Student: A tryptophan stands out in this site, on a strand of a bacterial SCP orthologue domain-containing protein from Gardnerella. What suits its surroundings? The binder is a helical miniprotein of 87 residues.

Target: MTVIREKDISRGKKSFKLWEDKAKSYMQTSSNLQSINSNAIGISKNDEAMAVRYSLYVLENNVPGGSVEVRVAPWGAVKILKGPISDPHNLTPPDVIELNPDVWLRLACGITFWEDEKEFGNISAVGERDNLSDFLPLDTGI

Starting binder: MSEEEADELAEGEAENDEDLDDLAYGIEAFIEVQLRQYAETEGEAEALFRMLMRVVARHVSPRLARRVRRIGRRLLAAHIRELRRRQ

Computed backbone of the complex, before any changes:
């Protein structure tokens, strides 16, 4: 099962760009970057979901592997990074990073930084591989 | 307007049917993967499913949540059958 169907990739890219554009426009008039979310910037749930699924797909392609799950419920999850396969049924403890959709999209677009979102308590991470800052923001091609 | 006509009209007020199908497909796929990866017992599967439905309800319309729950229960039942087969 893939995080995004091949037929939906183009639409996902458009939804991610739309989210990014509206969020960056909102930044021009807001001093609180933590307040940026789909509702505030006028993004539908469908566009939010597609933006999340597309951006997780980009992350998975940039950082292939199976050792860390990045979960953005309820829209999707991917496994990334080389190393022991993360699996709750194995003896190896799973590495899981969990983010709300708006937090993930802010990080993916480069609106906020990993360290700040973590300090605010917006990132749930278990395991040694608990920091994705080296892979963010995503380069989705202008 | 009959109750049936009102229900049909209310469901017609959402985004187009293609958008609802696409959103539901993604959520249903997510639920299936979460159950398969993290639920080793029937009790765990039931608890995880309830939690996932609460998350879904916070993010989508009641119409879509009902659809996701309906399909999700089939996914849950299939997973429980698989767990019983492994015992």

Tutor: That residue is the target's Trp75. The binder lays its first helix across it and the neighbouring arginines, with the end of the second helix alongside. Every structure and outcome we discuss is a computed prediction, and none is an experimental measurement.

Student: The first mutation is G26E. The binder's Gly26 only grazes the target's Arg53 and Trp75. What does a glutamate do there?

Tutor: Predicted affinity falls sharply, and the model finds no reliable pose. Pairing with Arg53 might look attractive, but glycine probably lets the helix lie close to the target, leaving too little room for glutamate. We keep the starting design.

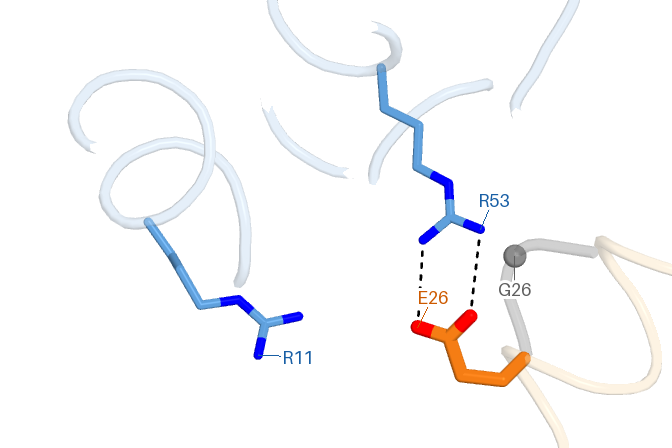
G26E near the target's Arg11 and Arg53, with the old side chain gray, the new one orange and target residues blue. Throughout, dashed lines are the polar contacts of just the one model drawn; the description keeps to bonds found in a majority of the models.

Student: What about Y38H? The binder's Tyr38 hydrogen-bonds to the target's Glu69 and rests against both Glu69 and Pro88.

Tutor: The modelled interface improves greatly, making this the best design so far. His38 hydrogen-bonds to the target's Glu69 and Arg71, while the Pro88 contact goes, as does the packing of the binder's Glu40 on the target's His89. A smaller ring that can both donate and accept hydrogen bonds may fit this charged pair better.

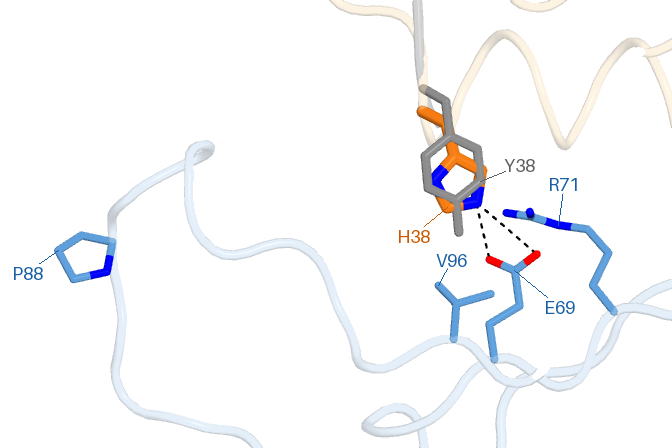
Y38H with the target's Glu69, Arg71, Pro88 and Val96.

Student: With His38 in place, how does H59R fare? His59, on the binder's second helix, lies against the target's Pro74, Trp75 and Pro101.

Tutor: That design is predicted to bind much more weakly, so histidine stays. Arg59 still reaches both prolines and adds a hydrogen bond to the target's Asn100, but it loses Trp75. A compact ring against the tryptophan seems to be worth more than the new bond.

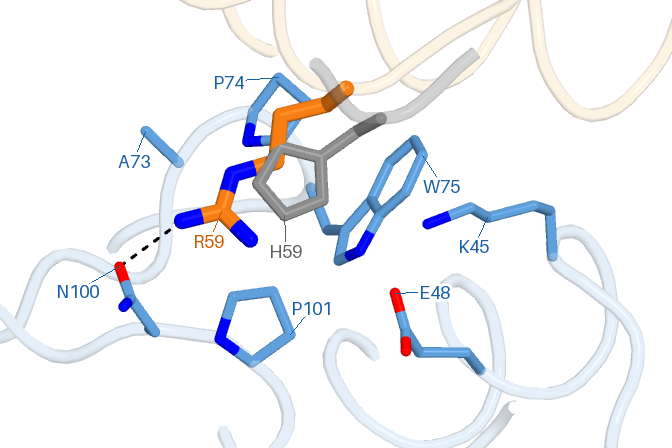
H59R among target residues including Pro74, Trp75, Asn100 and Pro101.

Student: And D19S? In the best design so far, the binder's Asp19 sits against the target's Asn46.

Tutor: Predicted affinity is lower, and the mutation is dropped. Ser19 makes hydrogen bonds to Asn46, including one involving backbone, so the contacts alone don't explain the loss. Charge may matter, since Asp19 forms a salt bridge with the target's Arg11 in the starting model.

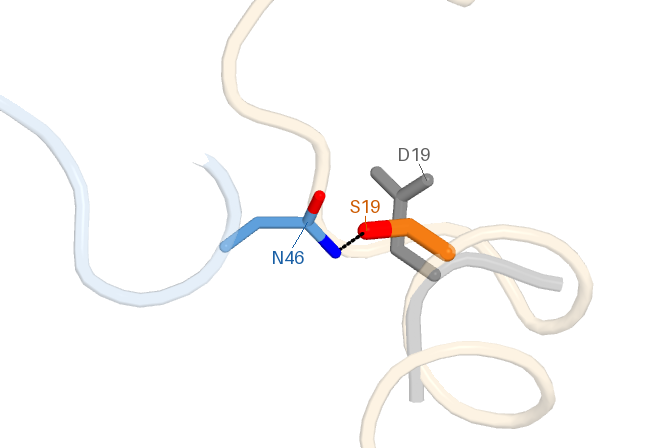
D19S beside the target's Asn46.

Student: Suppose we combine E32R/H59R. The binder's Glu32 just brushes the target's Met1, and His59 has its contacts with Pro74, Trp75 and Pro101.

Tutor: The modelled interface deteriorates, and neither mutation is kept. Arg32 packs against Met1. Arg59 again loses Trp75, and now lies near the target's Lys45, a like charge. The drop is smaller than with H59R alone, so Arg32 may compensate in part.

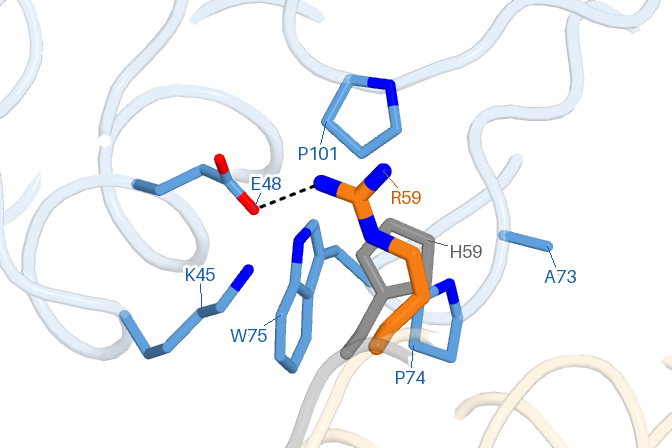
H59R in the double mutant, with target residues including Lys45, Pro74, Trp75 and Pro101.

Student: What happens with L23N/Q34S? The binder's Leu23 leans on the target's Trp75, while Gln34 hydrogen-bonds to the target's Glu69 and Arg71 and also packs against that arginine.

Tutor: Predicted affinity rises, and this becomes the best design so far. Asn23 trades the tryptophan contact for hydrogen bonds to the target's Asn46 and Arg53, including a backbone bond with Arg53. Ser34 keeps a bond to Arg71.

Elsewhere, the binder's Asp22 gains a salt bridge with the target's Lys7, though it also nears the like-charged Asp8, and the binder's Ala29 replaces Val33 against Met1. His38 loses its bond to Arg71, and the binder's Val55 leaves the target's Ala73. The new polar network is a plausible reason for the gain, but the mutations arrive together, so neither can take sole credit.

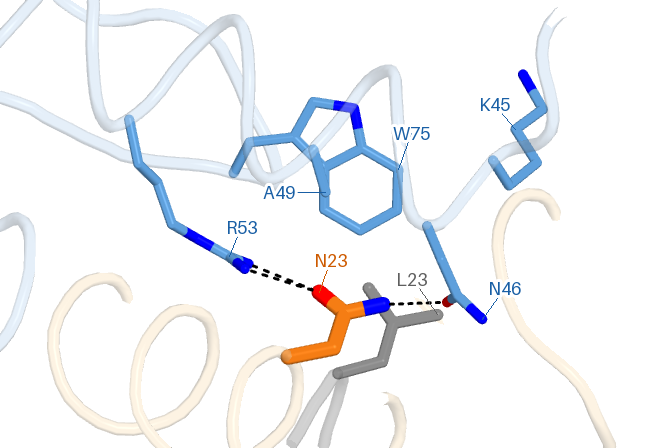
L23N with the target's Lys45, Asn46, Ala49, Arg53 and Trp75.

Student: From that design, what does N23I do? It replaces the asparagine bonded to the target's Asn46 and Arg53.

Tutor: The binder is predicted to bind more weakly, so Asn23 remains. Ile23 packs against Asn46 and Trp75, and the binder's Asp22 picks up a backbone hydrogen bond with Arg53. Isoleucine's side chain cannot hydrogen-bond, and these substitute contacts apparently fall short of what the amide provides.

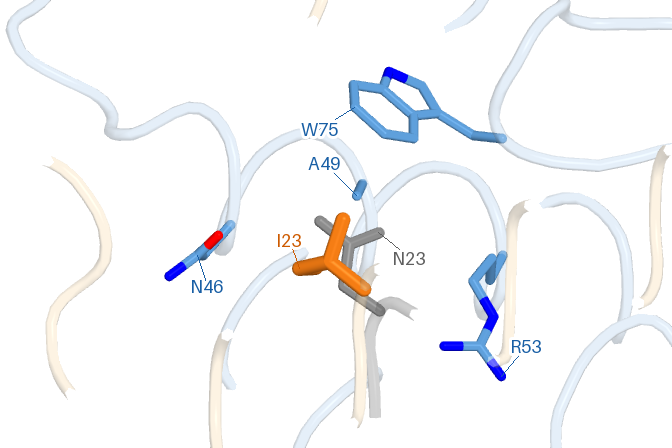
N23I with the target's Asn46, Ala49, Arg53 and Trp75.

Student: How about N23I/V33A? Alongside Asn23 and its hydrogen bonds, this changes the binder's Val33, which hardly reaches the target's Ala77.

Tutor: Here predicted affinity is lower than for the best design so far, and the pair is set aside. Ile23 rests on the target's Asn46 and Met50, and Ala33 has no lasting contact. Losing asparagine's bonds could account for the result, so we learn little about position 33.

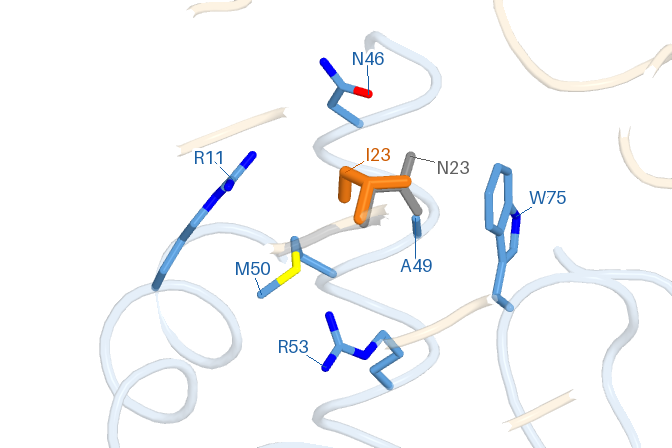
N23I in the design with V33A, near target residues including Asn46, Met50, Arg53 and Trp75.

Student: Then consider S2T/E15L. The binder's Ser2 is in the opening loop and Glu15 in the first helix, and neither touches the target consistently.

Tutor: Predicted affinity is essentially unchanged, and the mutations are not adopted. Both new residues stay clear of the target, which probably explains it. The binder's Asp22 does lose its salt bridges to the target's Arg5 and Lys7 without evident cost, so those particular pairings may be dispensable.

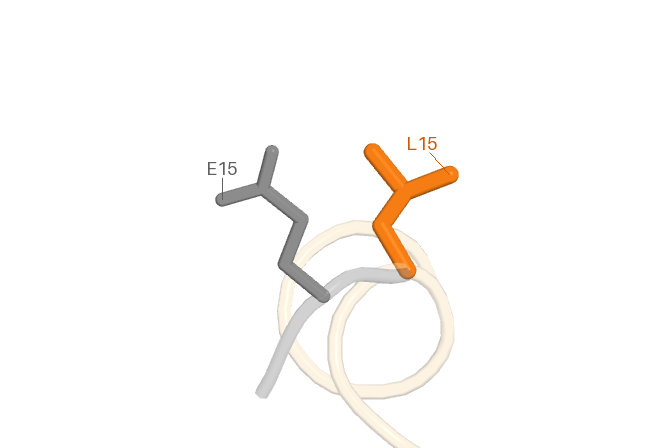
E15L, with the old binder laid onto the new pose and no target residue close enough to draw.

Student: What of I27A? The binder's Ile27 packs against the target's Trp75.

Tutor: The modelled interface deteriorates badly, to the point that the binder has no dependable placement. Alanine is presumably too short to cover the tryptophan's broad ring system as isoleucine does. Ile27 stays.

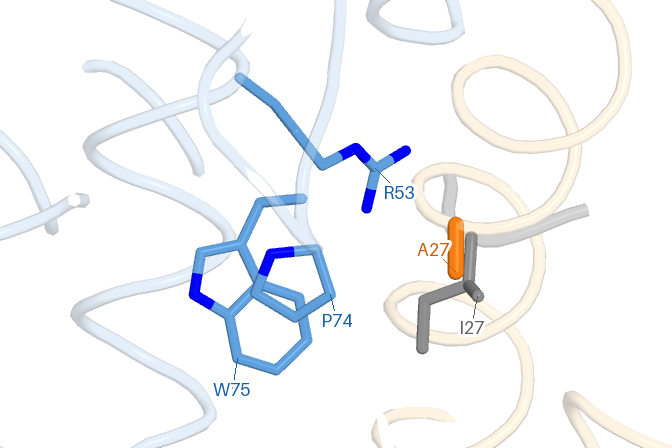
I27A with the target's Arg53, Pro74 and Trp75.

Student: And E13A/A14G? The binder's Glu13 and Ala14 are both in the first helix, without persistent target contacts.

Tutor: Predicted affinity holds about level, so the best design so far stands. Ala13 and Gly14 make no regular contacts either. Glycine tends to loosen a helix, but any such effect doesn't show in this prediction.

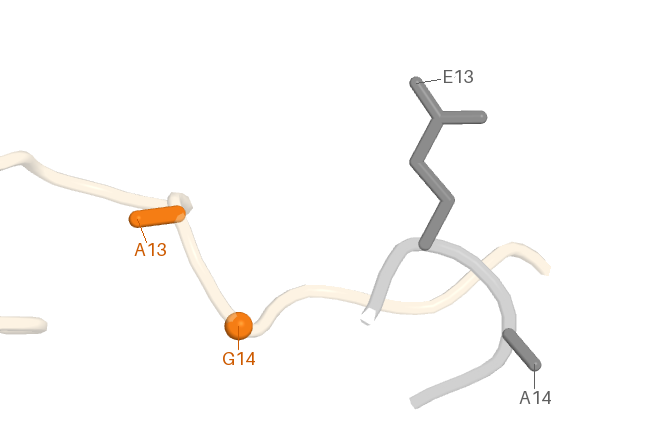
E13A/A14G, with the old binder laid onto the new pose and no target residue within drawing range.

Student: How does E40N compare? The binder's Glu40 is in a loop. It contacts the target's His89 in the starting design, but has no stable partner now.

Tutor: The modelled interface is much the same, and we stay with glutamate. Asn40 finds no partner either, suggesting that this position contributes little in the present pose, charged or neutral.

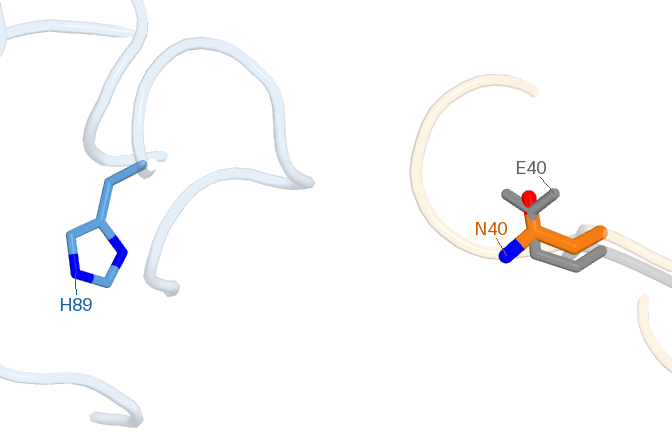
E40N near the target's His89.

Student: Take N23I/L75I. Asn23 bonds to the target's Asn46 and Arg53, while the binder's own Leu75, on its third helix, is out of contact with the target.

Tutor: Predicted affinity falls, and the pair is not carried forward. Ile23 sits against the target's Asn46 and Met50, the binder's Asp22 gains a backbone bond with Arg53, and Ile75 remains off the interface. Each design with Ile23 has fared worse, which points to the lost asparagine bonds.

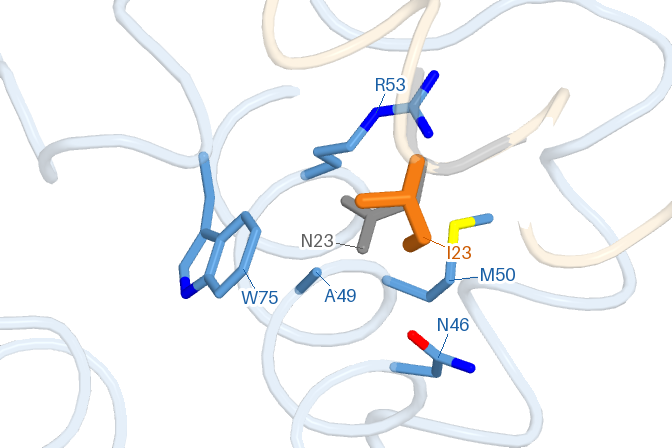
N23I in the design with L75I, beside the target's Asn46, Ala49, Met50, Arg53 and Trp75.

Student: What does F30L give? The binder's Phe30 lies across the target's Arg71, Ala73, Pro74, Gly76 and Ala77.

Tutor: A far lower predicted affinity, with no convincing pose, so Phe30 is retained. Those small residues and the arginine's long stem offer a shallow bed for a flat ring. Leucine is hydrophobic too, but its smaller, branched shape probably cannot cover the same surface.

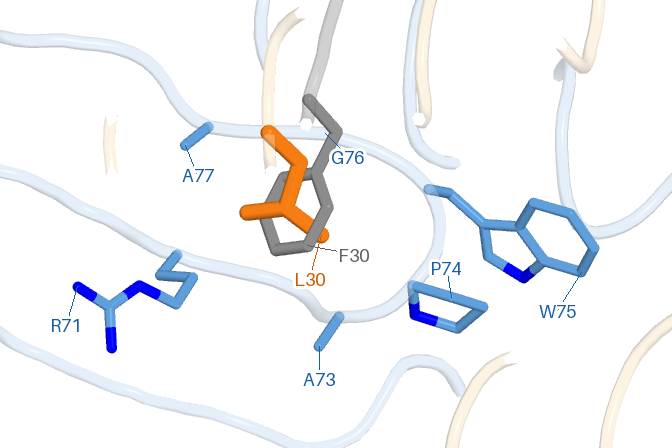
F30L with the target's Arg71, Ala73, Pro74, Trp75, Gly76 and Ala77.

Student: And L75I by itself, at that binder leucine with no regular target contact?

Tutor: Predicted affinity hardly moves, and leucine is kept. Ile75 doesn't engage the target either. This supports blaming N23I for the decline when the two are combined.

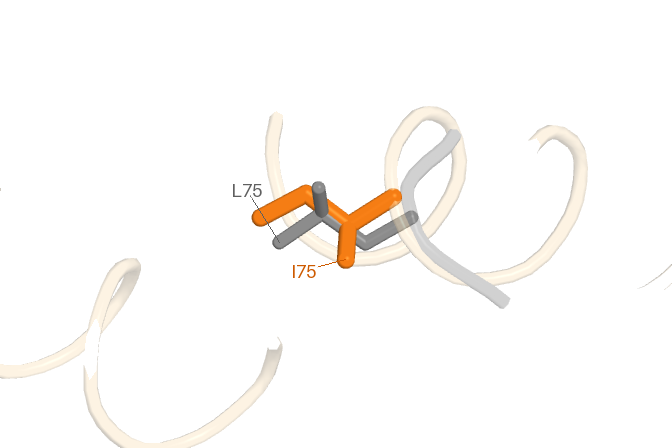
L75I, with no target residue near enough to be shown.

Student: What about Y25T/E32M? The binder's Tyr25 packs against the target's Met1 and Arg5, and Glu32 now also rests on Met1.

Tutor: This design is predicted to bind far more weakly and settles into no trustworthy pose, so both original residues stay. Threonine lacks tyrosine's broad ring and is less comfortable in a helix, which makes it a suspect. However, neither mutation appears alone, and Met32 may contribute.

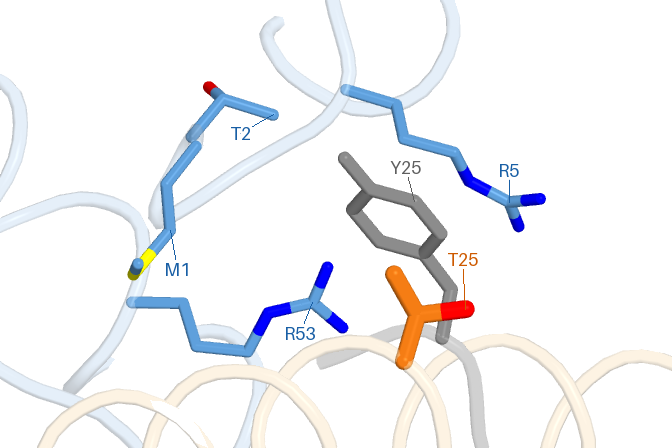
Y25T in the double mutant, with the target's Met1, Thr2, Arg5 and Arg53.

Student: And E28D/H38R? The binder's Glu28 only skims the target's Met1, while His38 hydrogen-bonds to the target's Glu69 and packs against it.

Tutor: Predicted affinity drops steeply, and the binder's position becomes uncertain, so the pair is rejected. Arginine could pair with Glu69, but it would also bring bulk and positive charge near the target's Arg71. Aspartate, meanwhile, favors a helix less than glutamate does. Either could be responsible.

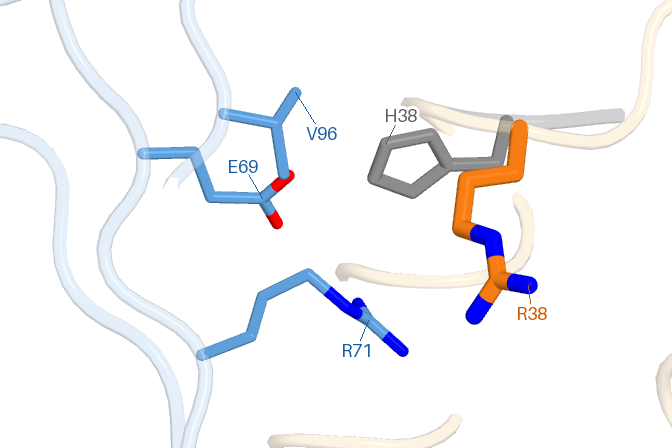
H38R, with the variant laid onto the earlier design's pose beside the target's Glu69, Arg71 and Val96.

Student: Which design comes out best overall?

Tutor: The one carrying L23N/Q34S/Y38H. It has a confidently modelled interface and is predicted to bind much more tightly than the starting binder.

Final binder: MSEEEADELAEGEAENDEDLDDNAYGIEAFIEVSLRQHAETEGEAEALFRMLMRVVARHVSPRLARRVRRIGRRLLAAHIRELRRRQ

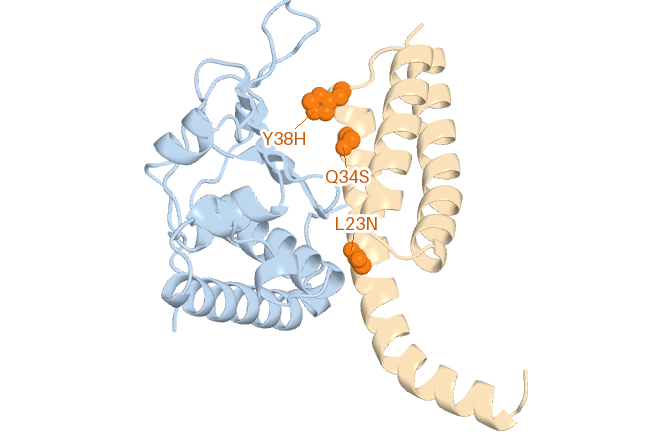
The whole final complex, with the target pale blue, the binder pale orange and side chains that differ from the start as orange spheres.

Student: So what does this target want from a binder?

Tutor: The predictions favor close packing around the target's Trp75, bordered by polar contacts. At the centre, the binder does best with a substantial hydrophobic side chain, Ile27, on the tryptophan, an aromatic Phe30 over the stretch from Arg71 to Ala77, and the compact ring of His59 against Pro74 and Trp75. Gly26 probably needs to stay tiny.

Around that centre, they favor Asn23 bonding to the target's Asn46 and Arg53, and His38 bonding to its Glu69. Ser34 meets the target's Arg71, although its separate benefit is unknown. The binder's acidic Asp19, Asp21 and Asp22 face the target's basic Arg5, Lys7 and Arg11, and Tyr25 is probably worth keeping over Met1 and Arg5.

Changes away from the interface make little predicted difference. The models argue against shrinking Ile27 or Phe30, or putting glutamate at binder position 26, arginine at 59, isoleucine at 23 or serine at 19, even where the replacement offers a new contact.